# Side-chain substitutions in a minibinder against thioredoxin

The target is thioredoxin from Enterobacterales.

Target sequence: MAEMKDYSENNFHEVEWEEGISVVRFHAPWCPPCRSSSDVFEKFAEGLDASVHAGRVNTDTAPALAVRYEIWGLPTVIMFRDGQEVKRINGVKSLSVYRNAFEKI

Starting binder: NRDLEDLRRIARFLRRADADGSPFLLRTAAALLLEVAERRGDEEGIAFARRLIELYERRREERPDGDFADDEEIRELIRAVTEYVEELIRRNQ

Co-folded model of the target and the binder:
């Protein structure tokens, strides 16, 4: 099963420079929708093959990533294939939304 | 030029923060402005960024889930900082 990783500016190259699929959730500790929906994303990530990189970015500690990826609101999930953004999901969504988006990438 | 690209993005975030009263956009823009200003040795930019962050944090402790749409002190500061950033952009084009 995929382990949830904490990405920052220091290790985000693991998403950007490597082949494969990454799913990344942008969030902040004070964000009420982020707090109320974190278990849905975690359940989605638990269902992913171990080869998929799953992780999260705290926008308070990594603001340059939030600006680079033009995160206008939280939470936001971005899916990458071979370092390229291929899907973006804004706001709180159900498990099926994440799963359907993942199947199409 | 990385600094110029960052400054343009900061300005866009600040304008949206003012329009929406968004604490997230304000905090994000202020944090990046602090990084850029420190890289450049820009004392005025550092002071602006720190004032934004300080005011944001005080307001967040008072009202964790609120916005600042009706907070004229924060909004006036956002506009002053936006004008400053836009001037830096013009000078560096």
């Amino acid at each position: 099963m995929a382990e949830m990783k904490d990405y920052s500016e220091n290790n985000f190259h693991e998403v950007e420079w490597e082949e494969g699929i990454s799913v990344v959730r942008f969030h902040a500790p004070w964000c009420p929708p982020c707090r109320s929906s974190s278990d849905v994303f975690e359940k989605f990530a638990e269902g992913l093959d171990a080869s998929v990189h799953a992780g999260r970015v705290n926008t308070d500690t990594a603001p340059a990533l939030a600006v680079r990826y033009e995160i206008w609101g939280l939470p936001t999930v971005i899916m990458f294939r071979d370092g390229q953004e291929v899907k973006r999901i804004n706001g709180v969504k159900s498990l099926s939304v994440y799963r359907n988006a993942f199947e199409k990438i | 030029n990385r600094d110029l690209e960052d400054l343009r993005r900061i300005a866009r975030f600040l304008r949206r923060a003012d329009a929406d009263g968004s604490p997230f956009l304000l905090r994000t823009a202020a944090a990046l402005l602090l990084e850029v200003a420190e890289r450049r040795g820009d004392e005025e930019g550092i002071a602006f960024a720190r004032r934004l962050i300080e005011l944001y944090e005080r307001r967040r402790e008072e009202r964790p889930d609120g916005d600042f749409a009706d907070d004229e002190e924060i909004r006036e500061l956002i506009r002053a900082v936006t004008e400053y950033v836009e001037e830096l952009i013009r000078r560096n084009q």

All structures and effects described here are computed predictions, and none has been checked by experiment.

## 1. R12K, L32I and E35H

If R12K, L32I and E35H are applied to the binder, binding is predicted to go down. Originally, R12 forms a salt bridge with target E70 and rests on target W72, L32 meets target A64 and V67, and E35 lies near the like-charged target E9. The variant has no reliable placement on the target, so its contacts cannot be read. The starting design remains the current lead.

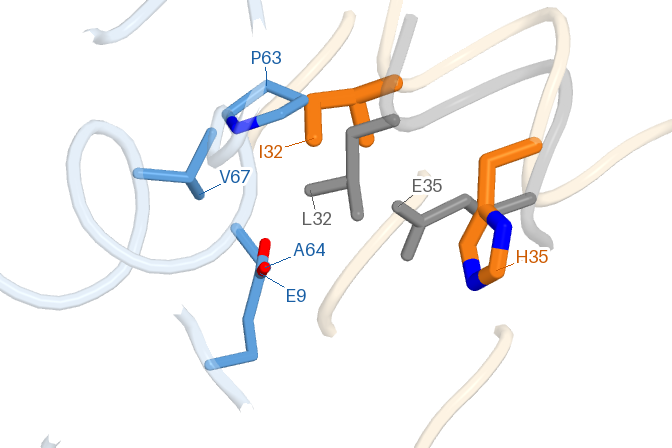
L32I and E35H near target E9, P63, A64 and V67, with old side chains gray, new ones orange and target residues blue. These views use one predicted model apiece and draw its polar contacts as dashes; the description keeps to bonds found in a majority of the models.

## 2. L25Y, L32F and R60H

L25Y, L32F and R60H together likely make a poorer binder than the current lead. Two leucines, touching target W72, A64 and V67, become aromatic, and the arginine against target W30 is shortened. Crowding is plausible, but no dependable pose emerges to show it.

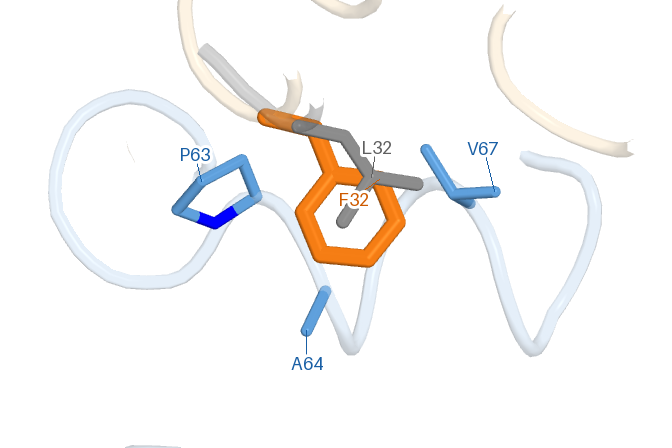
L32F beside target P63, A64 and V67.

## 3. R9K and R12D

The R9K, R12D variant is judged about equivalent in predicted binding and is not kept. K9 lies against target V67 as arginine did, while D12 gives up both target E70 and W72. The salt bridge to E70 therefore appears dispensable here.

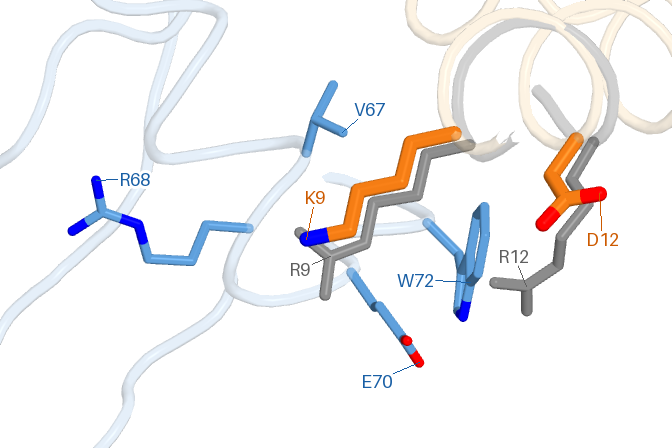
R9K and R12D with target V67, R68, E70 and W72.

## 4. R12N, R27Y and R60I

With R12N, R27Y and R60I, the modelled affinity falls. The three arginines respectively bridge to target E70, graze target D60 and lean on target W30. Their replacements leave the binding mode uncertain, and no single substitution can be blamed.

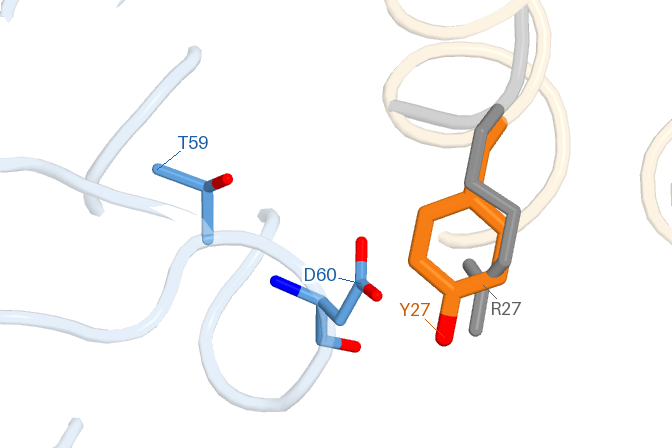
R27Y near target T59 and D60, with the variant laid onto the earlier design's pose.

## 5. R9A and L25F

For the R9A, L25F variant, the interface is predicted to bind worse. A9 still touches target V67, and F25 still touches target W72, but binder F24 loses target T59. The larger ring at 25 may nudge its neighbor, although the shortened side chain at 9 could also contribute.

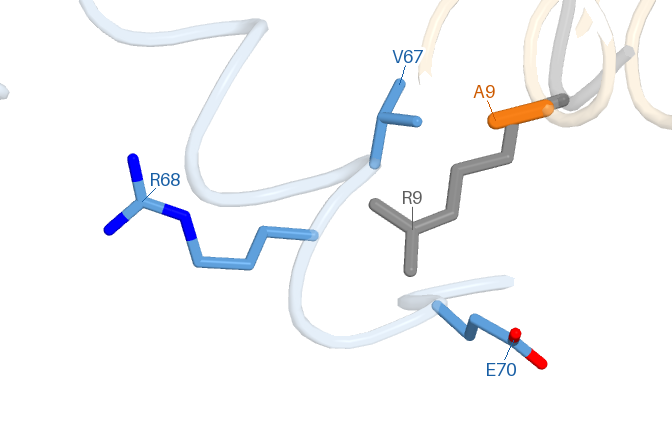
R9A with target V67, R68 and E70.

## 6. F24N

The binding outlook for F24N is likely negative. Binder F24, on helix 2, nestles among target W30, T59, I71, W72, G73 and L74. With a small polar amide in its place, the complex cannot be modelled confidently. This lone substitution suggests that the ring is a hydrophobic anchor.

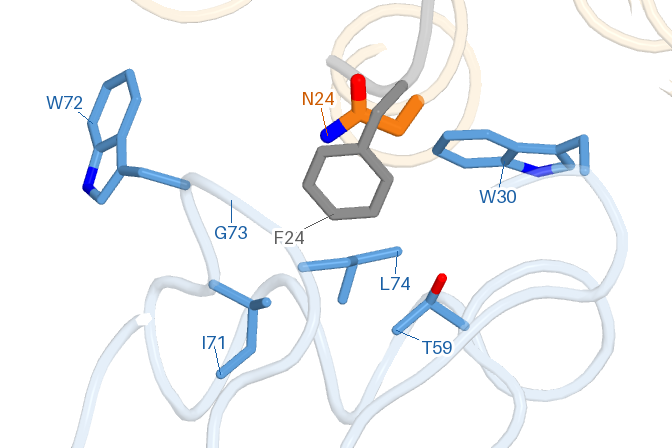
F24N among target W30, T59, I71, W72, G73 and L74.

## 7. F13M and R16L

If the binder receives F13M and R16L, binding is expected to drop. On helix 1, F13 covers target V67 and W72, and R16 also lies on W72. Both flat groups, which suit a tryptophan surface, are removed, perhaps explaining why no convincing pose remains.

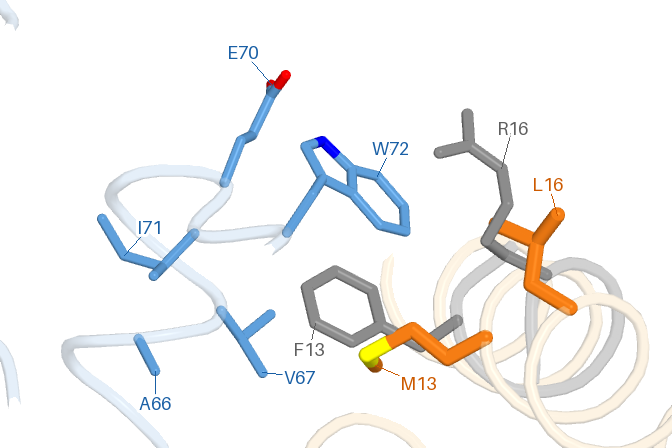
F13M and R16L with target A66, V67, E70, I71 and W72.

## 8. R60F

R60F likely gives a better binder and becomes the current lead. The arginine on helix 3 lay against target W30, yet F60 holds no consistent target contact in this model. Instead, binder P64 reaches W30 and binder R9 reaches target R68. The benefit may come from a small adjustment in how the binder sits.

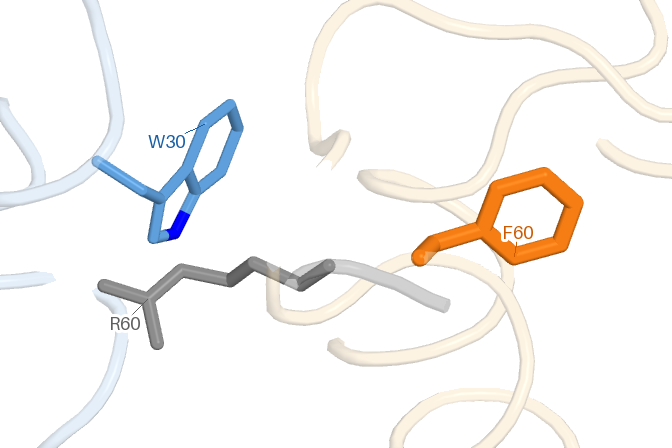
R60F beside target W30.

## 9. F13N, L32W and P64Y

The F13N, L32W, P64Y variant is judged far worse in predicted binding. It removes the ring now touching target V67, E70, I71 and W72, and adds bulk against target A64, V67 and W30. Lost hydrophobic cover and crowding could both contribute, but the pose is too uncertain to tell.

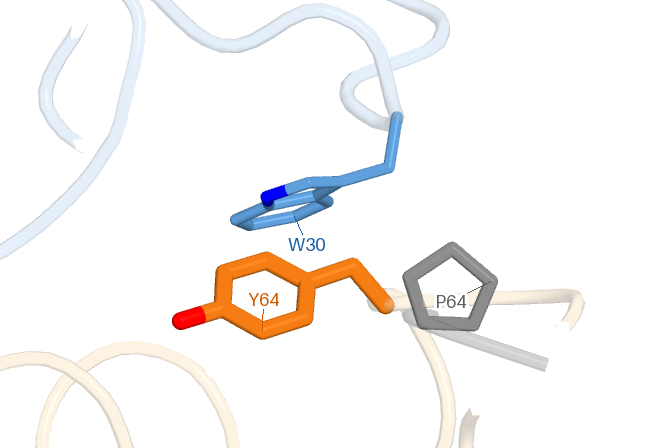
P64Y near target W30, with the variant laid onto the earlier design's pose.

## 10. R27Y and T28V

With R27Y and T28V, the computed affinity rises, and both are carried forward. R27 only brushed target D60, whereas Y27 hydrogen-bonds to its backbone and lies against it and target P63. V28 turns threonine's glancing touch on target P63, A66 and V67 into real packing, though binder F24 loses target G73. Swapping a hydroxyl for a methyl suits this nonpolar patch, but the credit belongs to the pair.

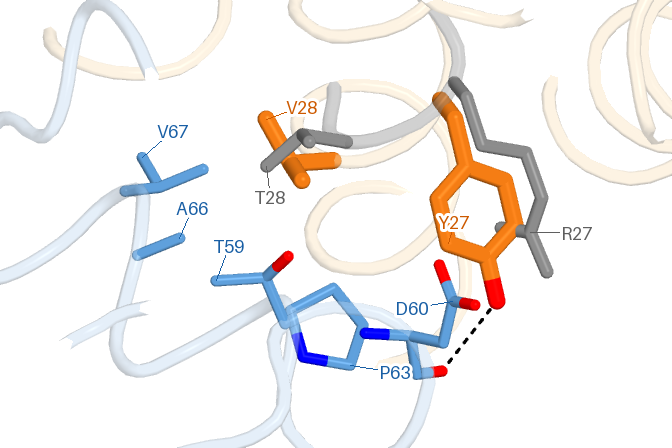
T28V and R27Y with target T59, D60, P63, A66 and V67.

## 11. F13W, Y27R and V28E

For the F13W, Y27R, V28E variant, the interface is expected to bind far worse. It enlarges the ring beside target W72, removes the tyrosine at target D60, and puts a charge where valine meets target P63, A66 and V67. Burying a carboxylate is usually costly, although no trustworthy pose is available to confirm that cause.

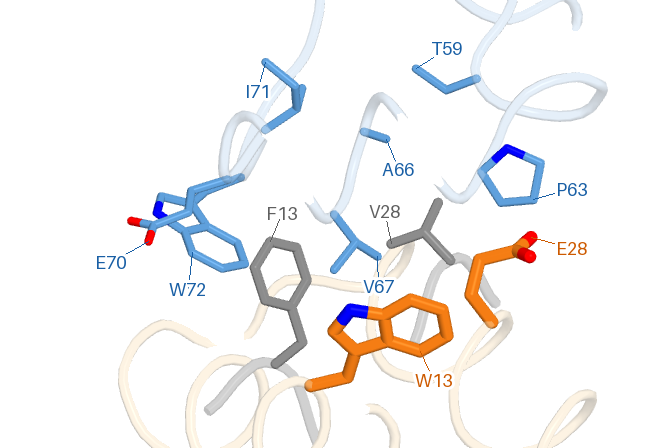
F13W and V28E with target T59, P63, A66, V67, E70, I71 and W72.

## 12. V28Y and A31I

For V28Y with A31I, the predicted binding outlook is strongly negative. Both small residues sit against target P63, with V28 also touching target A66 and V67. Enlarging them leaves no credible pose, probably because the two helices have little room between them.

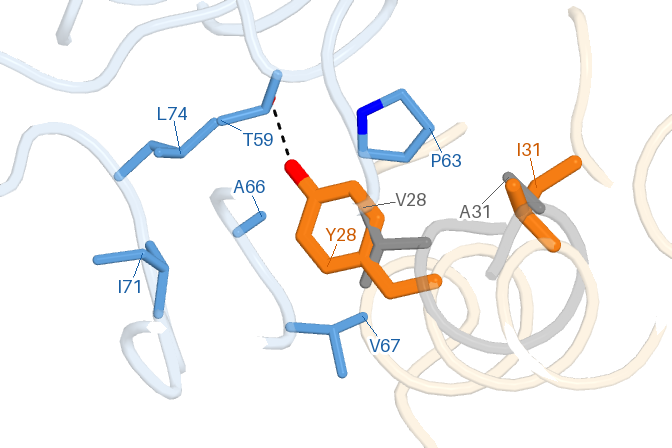
V28Y and A31I with target T59, P63, A66, V67, I71 and L74.

## 13. E35Q and Y56R

If E35Q and Y56R are applied, binding is predicted to go up, making this the current lead. Q35 replaces a like-charge encounter with a hydrogen bond to target E9. Y56 skimmed target W30 and D60, and R56 skims only W30. Binder F24 regains target G73, while Y27 loses target P63 and D65 loses target P32. Relief of repulsion is the likeliest explanation, though it is not isolated.

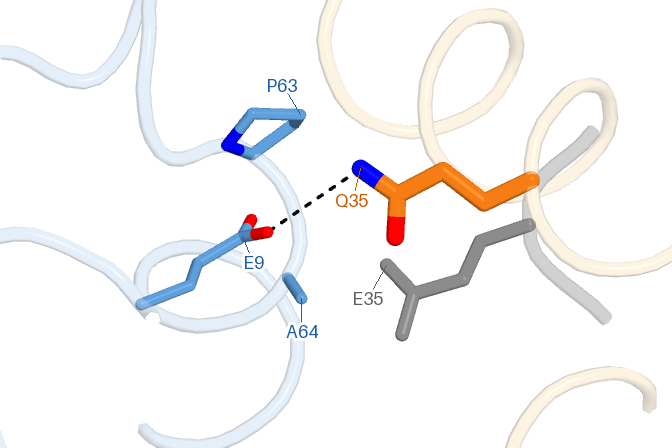
E35Q with target E9, P63 and A64.

## 14. Y27R

Y27R alone likely yields a poorer binder, so tyrosine stays. R27 forms a salt bridge with target D60 and touches target W30, but the backbone hydrogen bond to D60 disappears, as does binder Q35's bond to target E9. A new charge pair need not repay what it displaces.

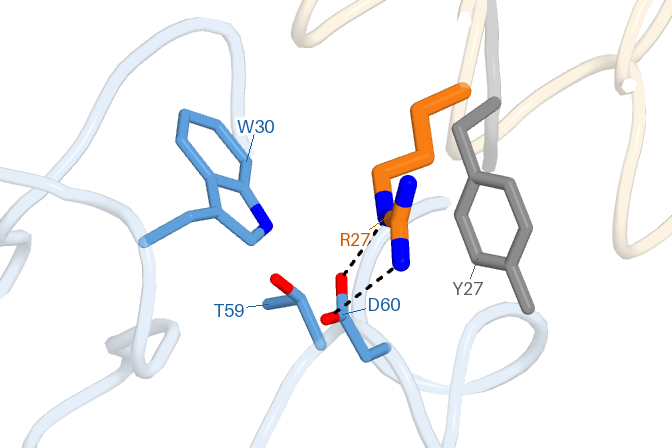
Y27R with target W30, T59 and D60.

## 15. A69K

The A69K variant is judged equivalent in modelled binding and is set aside. Neither side chain at this binder loop position engages the target consistently, which fits the unchanged outcome.

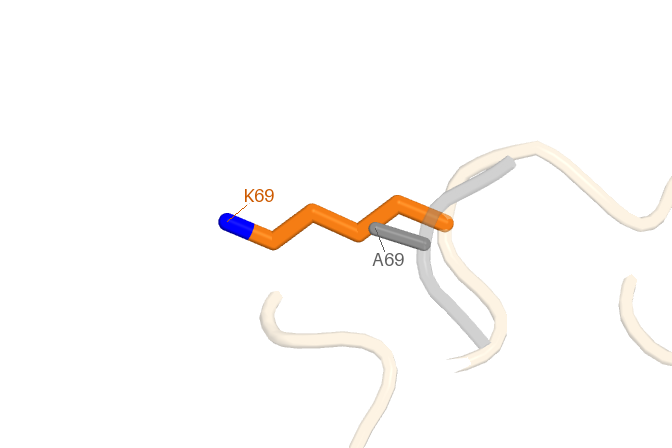
A69K, with no target residue close enough to be drawn.

## 16. E5R and E57D

With E5R and E57D, the predicted affinity falls. These positions, on binder helices 1 and 3, have no lasting target contact before or after. The contacts do not explain the loss.

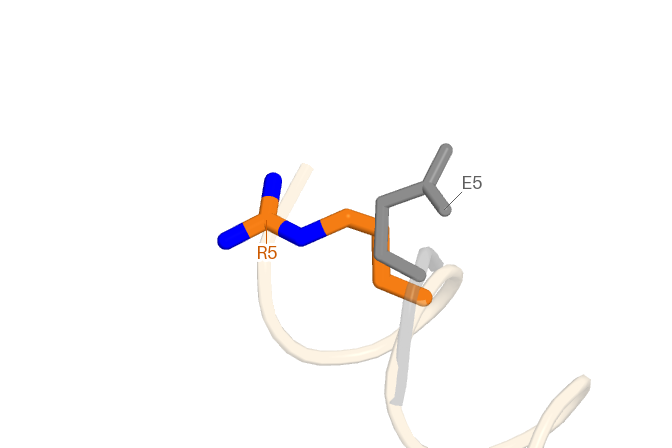
E5R, with no target residue near enough to be drawn.

## 17. D67N, E83A and I89V

For the D67N, E83A, I89V variant, the interface is predicted to bind better, and all three join the current lead. These loop and helix 4 positions make no steady target contact in either form. Elsewhere, binder D6 gains a salt bridge with target R68, while binder R39 approaches that same positive charge. Any effect is presumably indirect.

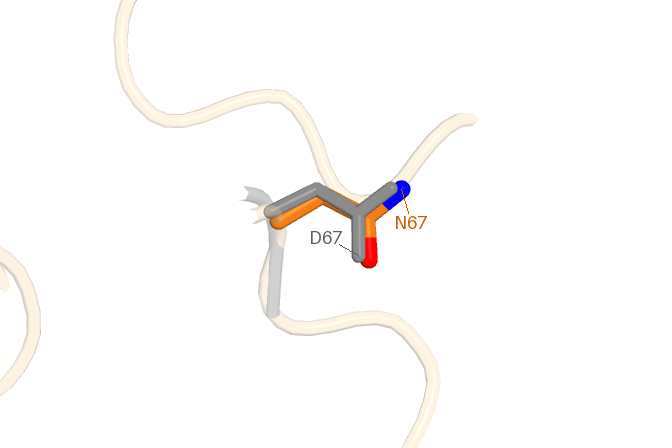
D67N, with no target residue close enough to be drawn.

## 18. Y27R and I53L

The binding outlook for Y27R with I53L is likely negative. This time R27 retains both the packing and the backbone hydrogen bond at target D60, and position 53 stays off the interface. The contacts offer no explanation, but the result agrees with variant 14 in favoring tyrosine.

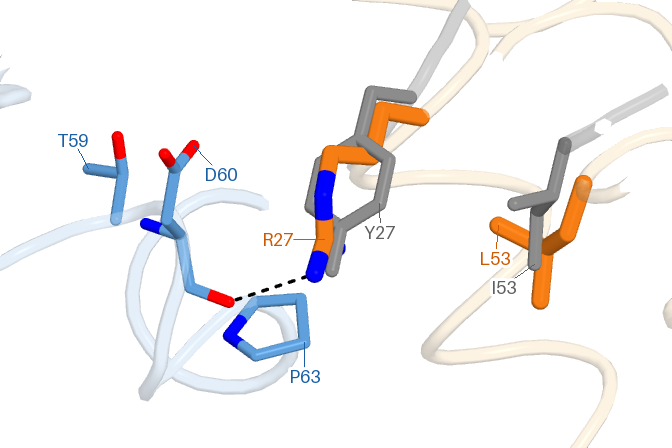
Y27R and I53L with target T59, D60 and P63.

## What this target wants

The best design is variant 17, carrying R27Y, T28V, E35Q, Y56R, R60F, D67N, E83A and I89V. Its interface is confidently modelled, and it is predicted to bind far better than the start.

Final binder: NRDLEDLRRIARFLRRADADGSPFLLYVAAALLLQVAERRGDEEGIAFARRLIELRERRFEERPDGNFADDEEIRELIRAVTAYVEELVRRNQ

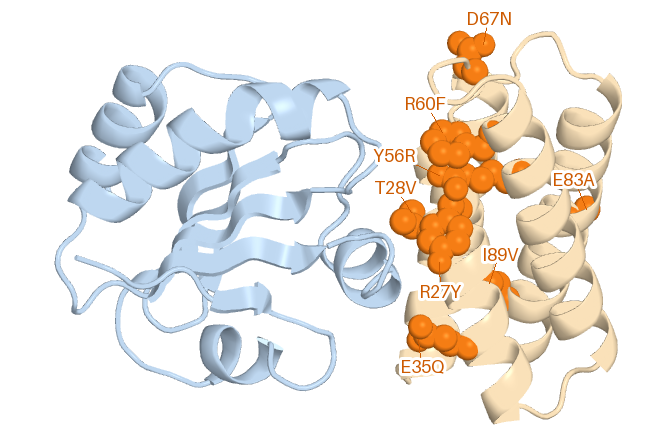
The final complex, with target pale blue, binder pale orange and side chains that differ from the start as orange spheres.

The predictions favor a hydrophobic center built on binder F24, amid target W30, T59 and I71 through L74, with binder F13, R16 and L25 covering target W72. Along the target helix from P63 to V67, they favor the compact nonpolar V28, A31 and L32. Tyrosine is preferred to arginine at 27, beside target D60, and phenylalanine to arginine at 60, where it does contact target W30 in the final model.

At the edge, the predictions lean toward a neutral residue at binder 35, although its hydrogen bond to target E9 does not persist in the final model. Binder D6 pairs with target R68, despite the like-charged binder R2 and R39 nearby, and binder R12's bridge to target E70 seems optional.

The predictions argue against a small polar residue at 24. On evidence from combined substitutions, they also discourage replacing F13, placing charge at 28, and adding bulk at 25, 28, 31 or 32.